Side-chain swaps in a minibinder against a Pelosinus fermentans acyl carrier protein

The binder covered a largely helical surface of an acyl carrier protein family member from Pelosinus fermentans JBW45, where hydrophobic side chains lay between acidic ones. The 84-residue minibinder met this surface with its third and fourth helices. All structures and binding effects described here were computed, and none was measured.

Target sequence: MSLKEVVNQLENIIREELRLGEGMKITYDTTLEEIGVDSITMMQLLVFIEERFGFEFGEDALLRGNMMCIHDLVDYILPRIQEDDNC

Starting binder: PDDELKELLKEAVELAREKGVDVSDEELKKLEKGIDAVPDDKKSKLADMIRDIIYNLKSDSESKQRFGIRLFEYLIVFLMSQLQ

This is the structural model for those sequences.
């Protein structure tokens, strides 16, 4: 799955499941705060990502220090969906 | 008020325990204290989240049950962070 495809899936989750970001451009550099994701909505977003991509976030993601924009999410997601080996 | 959130939390804990999640009564007390620490402007969204957990855990679908368990685990981390 490519970076572009991951971004497209994230956009779908944000707009469809969370009902956020309507009428704004969601790109690789868009911040979650700009979209309207707060600490409560962030938890829901992460669970939807886990279900959509088939992995589980670690505790560092749950504490939100590392997840500020779409880029951060993509950087977390890509290595975990490409395979079980250490790529 | 906070009483509704605490009742929702207790229901979610009971359902999660039935699914094999280990939540002690002491952990439940800490989670209830975490609810008290949540800013009032976020409590409505928190209640909605806990209702989603309950809804998913009551489902016959295994995938919805797993979704509910994960959301419950996130809830725990969130509430514990409020005690800091």
């Amino acid at each position: 799955m490519s970076l572009k495809e991951v971004v497209n899936q994230l956009e779908n989750i944000i707009r469809e499941e969370l009902r956020l970001g309507e009428g704004m451009k969601i790109t690789y550099d868009t911040t979650l705060e700009e979209i309207g994701v707060d600490s409560i909505t962030m938890m829901q977003l992460l669970v939807f990502i886990e279900e959509r991509f088939g992995f589980e976030f670690g505790e560092d993601a749950l504490l939100r220090g590392n997840m500020m924009c779409i880029h951060d999410l993509v950087d977390y997601i890509l290595p975990r969906i490409q395979e079980d080996d250490n790529c | 008020p906070d009483d509704e959130l605490k009742e929702l939390l207790k229901e979610a804990v009971e359902l999660a325990r039935e699914k094999g999640v280990d939540v002690s009564d002491e952990e439940l007390k800490k989670l209830e204290k975490g609810i008290d620490a949540v800013p009032d402007d976020k409590k409505s969204k928190l209640a909605d989240m806990i209702r989603d957990i309950i809804y998913n855990l009551k489902s016959d679908s295994e995938s919805k049950q797993r979704f509910g368990i994960r959301l419950f685990e996130y809830l725990i981390v969130f509430l514990m962070s409020q005690l800091q």

Each trial altered the working design, the best binder up to that point, and was compared with it. Residues belong to the binder unless assigned to the target.

Trial 1. The swap p.Lys45Tyr, in helix 3, replaced a lysine that formed a salt bridge with target Asp38 and lay against target Ile40. The complex was predicted to be less stable. Tyrosine kept only the Ile40 contact, suggesting that the charge pair mattered.

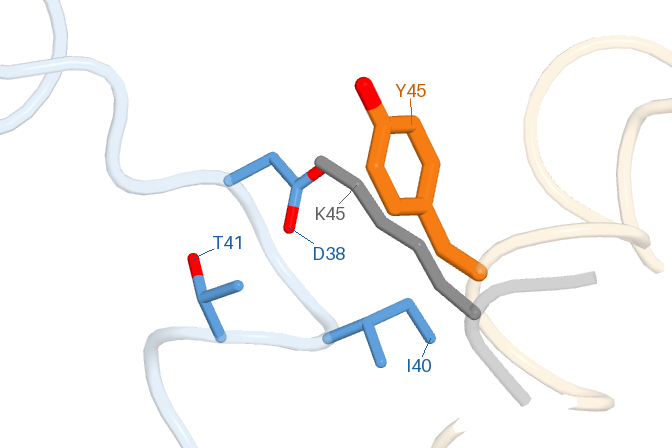
The p.Lys45Tyr swap (old side chain gray, new orange) beside target Asp38, Ile40 and Thr41 (blue). The close-ups each come from a single predicted structure, whose polar contacts are dashed; the text counts only contacts that most of the models share.

Trial 2. In p.Leu46Ala/p.Phe78Leu, both original residues touched target Ile40, and Phe78, in helix 4, also met target Met43. The variant was expected to associate less readily. Ala46 only grazed Ile40, while Leu78 exchanged Met43 for target Ser39 and Leu71 also lost Met43. Either smaller side chain may have thinned the hydrophobic cover.

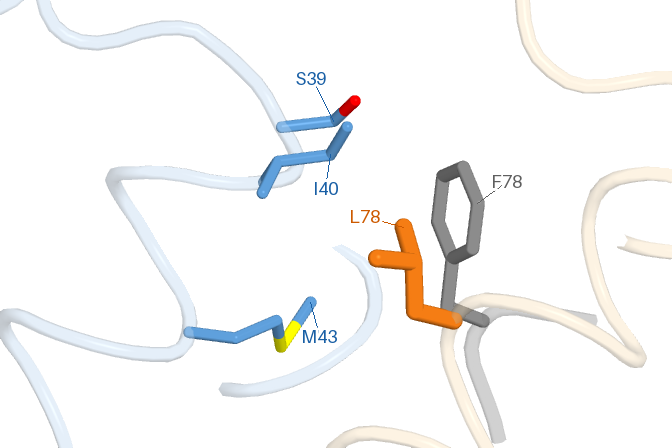
The p.Phe78Leu swap with target Ser39, Ile40 and Met43.

Trial 3. The swap p.Phe67Lys removed a helix 4 ring resting on target Val47 and Phe48. The modelled interface was about as good as before, and Phe67 was retained. Lysine reached both residues and target Glu51, its long aliphatic stem perhaps standing in for the ring.

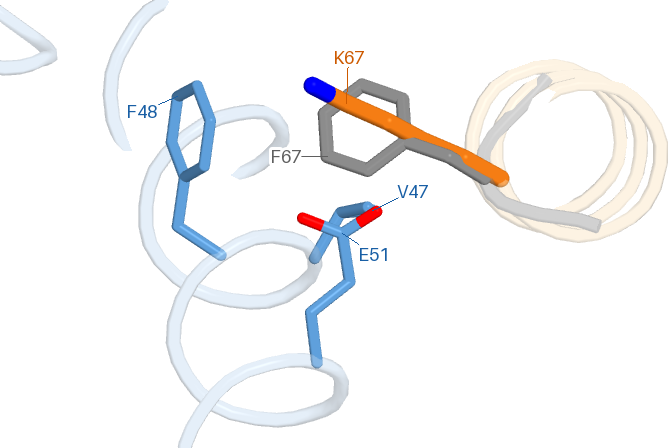
The p.Phe67Lys swap with target Val47, Phe48 and Glu51.

Trial 4. With p.Phe78Asp, an acid replaced the ring that covered target Ile40 and Met43. The binder was predicted to hold on more loosely. Aspartate reached only Met43, and a short, charged group probably suited this nonpolar patch poorly.

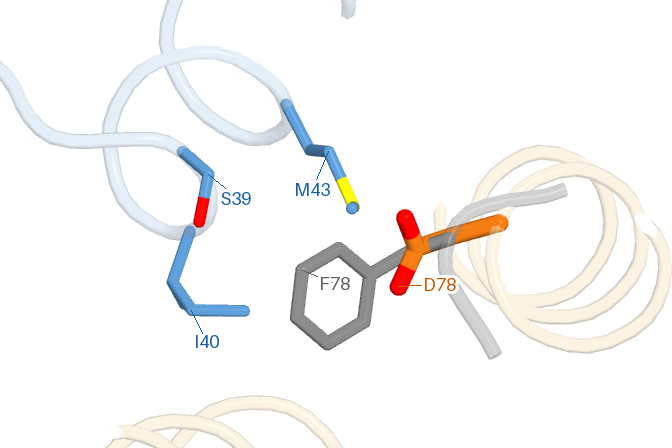
The p.Phe78Asp swap with target Ser39, Ile40 and Met43.

Trial 5. The pair p.Met49Leu/p.Ser63Arg changed a helix 3 methionine touching target Ile40 and Met43, and a helix 4 serine with no steady contact. Predicted affinity rose, and this became the working design. Leu49 added target Gln44 to the methionine's contacts, while Arg63 formed a salt bridge with target Glu51. Either could have supplied the gain.

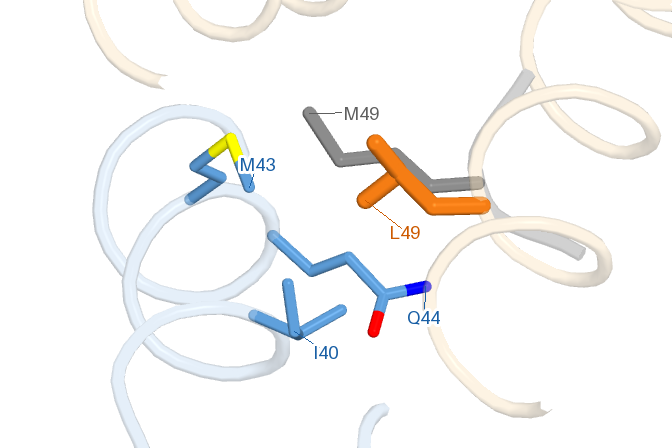
The p.Met49Leu swap with target Ile40, Met43 and Gln44.

Trial 6. The combination p.Lys45Tyr/p.Leu49Tyr/p.Tyr74His altered the partner of target Asp38, the newly installed leucine, and a helix 4 tyrosine that touched target Met43, Leu46, Val47, Glu50 and Leu62. Computed binding declined. Tyr49 kept the leucine's contacts, and His74 preserved a hydrogen bond to Glu50 but no longer packed against it. The Asp38 salt bridge vanished again, which could alone have explained the result.

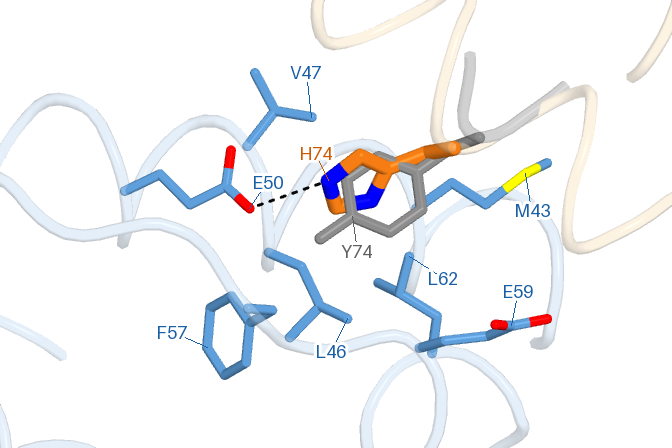
The p.Tyr74His swap with target Met43, Leu46, Val47, Glu50 and Leu62.

Trial 7. Before p.Lys42Pro/p.Leu46Val/p.Phe67Ala, Lys42 hydrogen-bonded to target Ser39, both it and Leu46 touched target Ile40, and Phe67 covered target Val47 and Phe48. The modelled complex became far less stable. Pro42 and Val46 scarcely reached Ile40, and Ala67 met only target Glu51. Two hydrophobic patches had lost cover at once, and proline may also have strained helix 3.

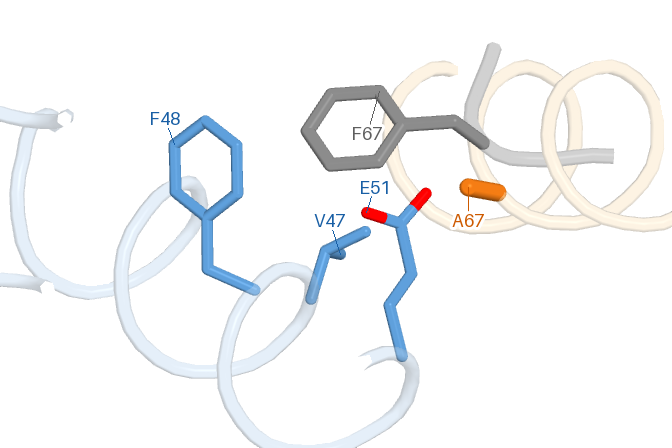
The p.Phe67Ala swap with target Val47, Phe48 and Glu51.

Trial 8. The swap p.Asp52Glu lengthened a helix 3 acid that by then only brushed target Gln44. The variant was predicted to associate about as readily, so Asp52 stayed. Glutamate hydrogen-bonded to Gln44, perhaps earning little because water could satisfy the same groups.

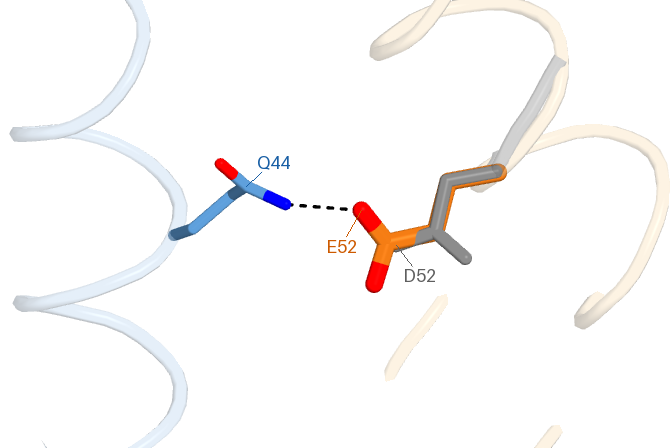
The p.Asp52Glu swap with target Gln44.

Trial 9. In p.Lys45Arg, another base replaced the lysine contacting target Asp38 and Ile40. The computed interface was about equal to that of the working design, which kept its lysine. Arginine preserved both contacts and added a hydrogen bond to target Thr41. The positive charge seemed to matter more than which residue carried it.

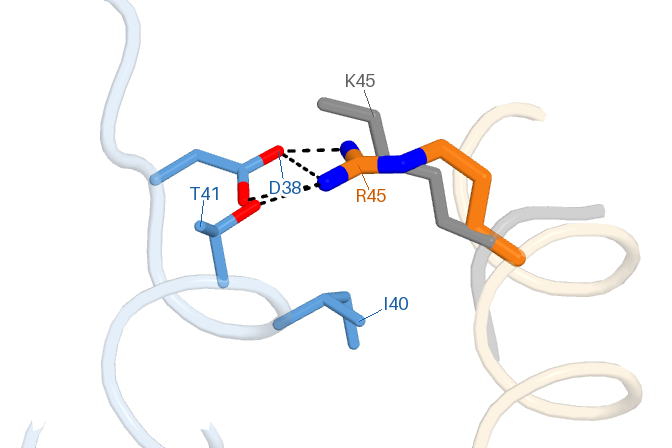
The p.Lys45Arg swap with target Asp38, Ile40 and Thr41.

Trial 10. The swap p.Tyr74Leu removed the ring that sat among target Met43, Leu46, Val47 and Leu62 and hydrogen-bonded to target Glu50. The binder was predicted to hold on more tightly, and the swap was carried forward. Leucine kept all four hydrophobic partners but gave up Glu50, while Val77 gained target Glu59. A compact nonpolar group apparently fitted this site better, and the hydrogen bond was dispensable.

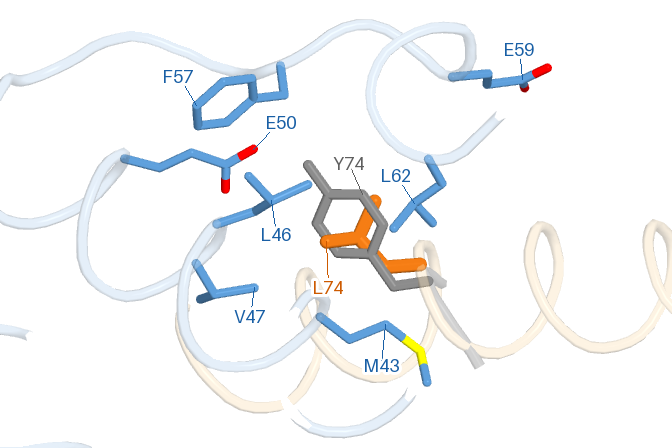
The p.Tyr74Leu swap with target Met43, Leu46, Val47, Glu50 and Leu62.

Trial 11. The set p.Leu46Pro/p.Phe67Tyr/p.Leu75Tyr changed residues that respectively touched target Ile40, covered target Val47 and Phe48, and grazed target Met43. Expected affinity fell below that of the working design. Tyr67 kept the ring's contacts and Tyr75 settled against Met43, but Pro46 hardly met Ile40. Lys42 lost its bond to target Ser39, and Ser44 took over target Asp38 and Ile40 from Lys45, suggesting that proline had disturbed the start of helix 3.

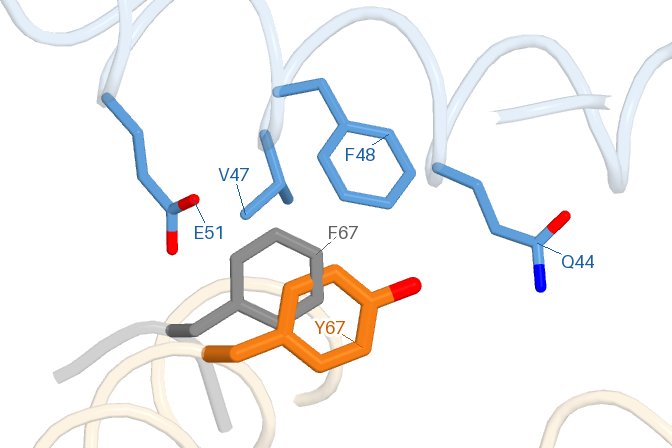
The p.Phe67Tyr swap with target Gln44, Val47, Phe48 and Glu51.

Trial 12. The pair p.Ile35Val/p.Phe78Tyr altered a helix 2 residue away from the interface and the ring then touching target Ser39, Ile40 and Met43. Predicted binding was essentially unchanged, and neither swap was kept. Val35 made no steady contact and Tyr78 retained all three, consistent with an aromatic ring being sufficient there.

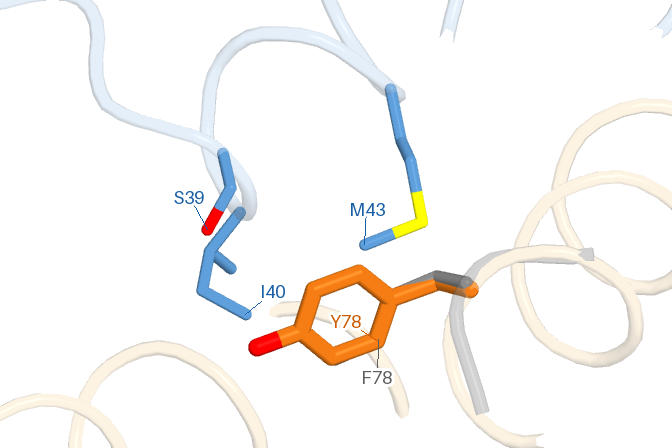
The p.Phe78Tyr swap with target Ser39, Ile40 and Met43.

Trial 13. In p.Phe67Trp/p.Leu71Gly, the ring on target Val47 and Phe48 was enlarged, and a helix 4 leucine spanning target Met43, Gln44 and Val47 lost its side chain. The complex was computed to be much less stable. Trp67 added Gln44, but Gly71 merely skimmed Val47, and Leu74 lost Met43. Glycine probably left a central cavity and weakened the helix, although its effect was not isolated.

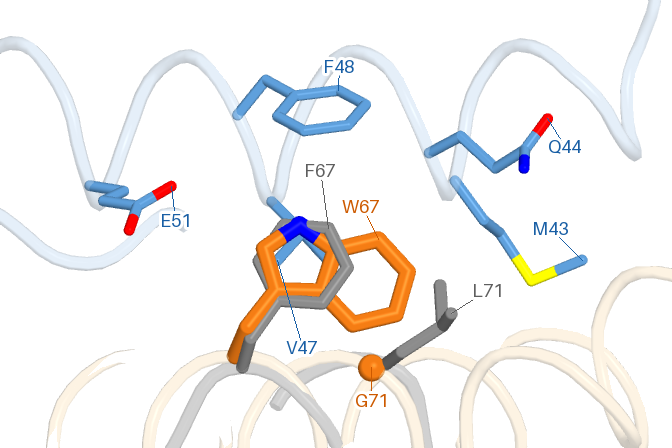
The p.Phe67Trp/p.Leu71Gly swaps with target Met43, Gln44, Val47, Phe48 and Glu51.

Trial 14. The pair p.Arg63Asn/p.Phe67Val shortened the salt-bridge partner of target Glu51 and the residue covering target Val47 and Phe48. The variant was expected to associate less readily. Asn63 made only marginal contact with Glu51, and Val67 missed Phe48, so lost reach at either position may have been responsible.

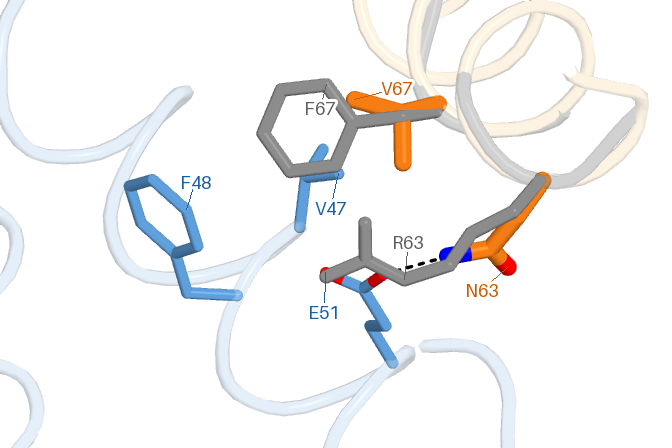
The p.Arg63Asn/p.Phe67Val swaps with target Val47, Phe48 and Glu51.

Trial 15. Before p.Lys42Leu/p.Asp52Thr/p.Ser81Ile, Lys42 contacted target Ser39 and Ile40, while Asp52 and Ser81 only brushed target Gln44 and Leu63, respectively. The modelled interface improved, and all three swaps entered the working design. Leu42 gave up the Ser39 hydrogen bond and lay against target Asp38 and Ile40, while Thr52 remained peripheral. Ile81, late in helix 4, met target Leu62 and Leu63. Added nonpolar packing at both ends plausibly helped, though no swap was tested alone.

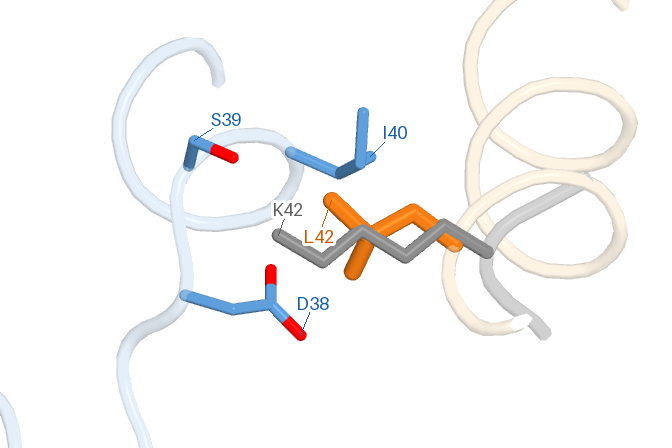
The p.Lys42Leu swap with target Asp38, Ser39 and Ile40.

Trial 16. The set p.Lys45Gln/p.Leu49Val/p.Leu75Met replaced the lysine paired with target Asp38, the leucine on target Ile40, Met43 and Gln44, and another leucine grazing Met43. A looser hold was predicted. Gln45 offered Asp38 only a neutral hydrogen bond, Val49 fell short of Met43, Met75 stayed marginal, and Leu74 lost target Val47. The missing charge and thinner packing may both have contributed.

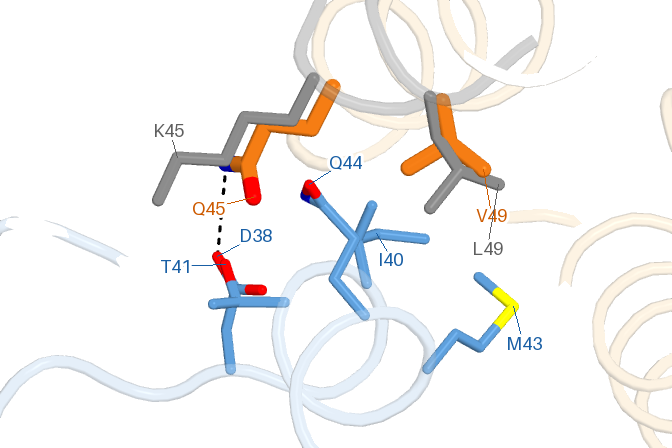
The p.Lys45Gln/p.Leu49Val swaps with target Asp38, Ile40, Thr41, Met43 and Gln44.

Trial 17. The combination p.Phe67Asn/p.Leu71Met/p.Phe78Gln changed three helix 4 residues that together covered target Ile40, Met43, Gln44, Val47 and Phe48. Predicted affinity dropped far below that of the working design. Asn67 hydrogen-bonded to target Glu51 but lost Phe48, Met71 kept only Val47, and Gln78 kept only Met43. Leu42 and Leu74 also shed contacts, suggesting that the hydrophobic interface had loosened throughout.

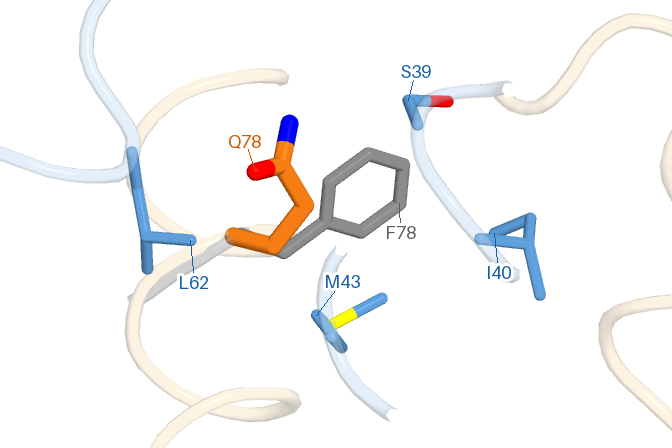
The p.Phe78Gln swap with target Ser39, Ile40, Met43 and Leu62.

The best design overall came from trial 15 and carried p.Lys42Leu/p.Met49Leu/p.Asp52Thr/p.Ser63Arg/p.Tyr74Leu/p.Ser81Ile. It was predicted to bind far better than the starting binder, with a confidently modelled interface.

Final binder: PDDELKELLKEAVELAREKGVDVSDEELKKLEKGIDAVPDDLKSKLADLIRTIIYNLKSDSERKQRFGIRLFELLIVFLMIQLQ

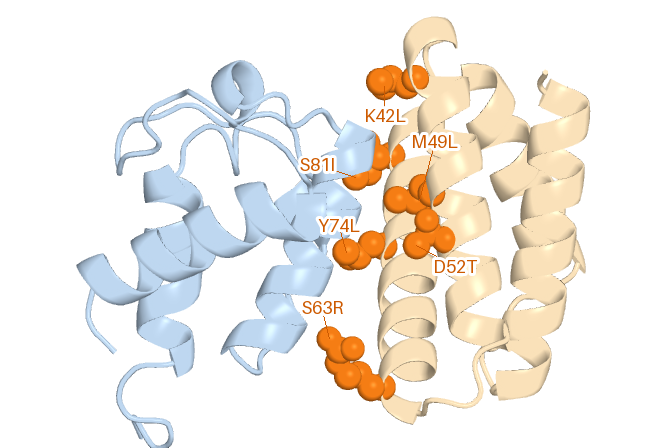
The final complex, with the target pale blue, the binder pale orange and side chains differing from the start as orange spheres.

The predictions favored continuous nonpolar cover of the target's hydrophobic strip. Leucines at binder positions 42, 46 and 49 and an aromatic ring at 78 surrounded target Ile40. Leu71 and Leu74 covered target Met43 and Val47, with leucine preferred to tyrosine at 74, and Val77 and Ile81 extended the cover to target Leu62 and Leu63. Position 67 appeared to need enough length to reach target Phe48, which phenylalanine and lysine both supplied.

At the acidic rim, the favored design placed positive charges: lysine at 45 for target Asp38 (arginine served equally), Arg63 for target Glu51, and Arg70, which was never varied, for target Glu50 and Glu56. Extra hydrogen bonds alone brought no predicted gain. The predictions argued against a neutral residue at 45 or an acid at 78. Less directly, since these swaps came in groups, they also disfavored proline in helix 3, glycine at 71, and short side chains at 46 or 67.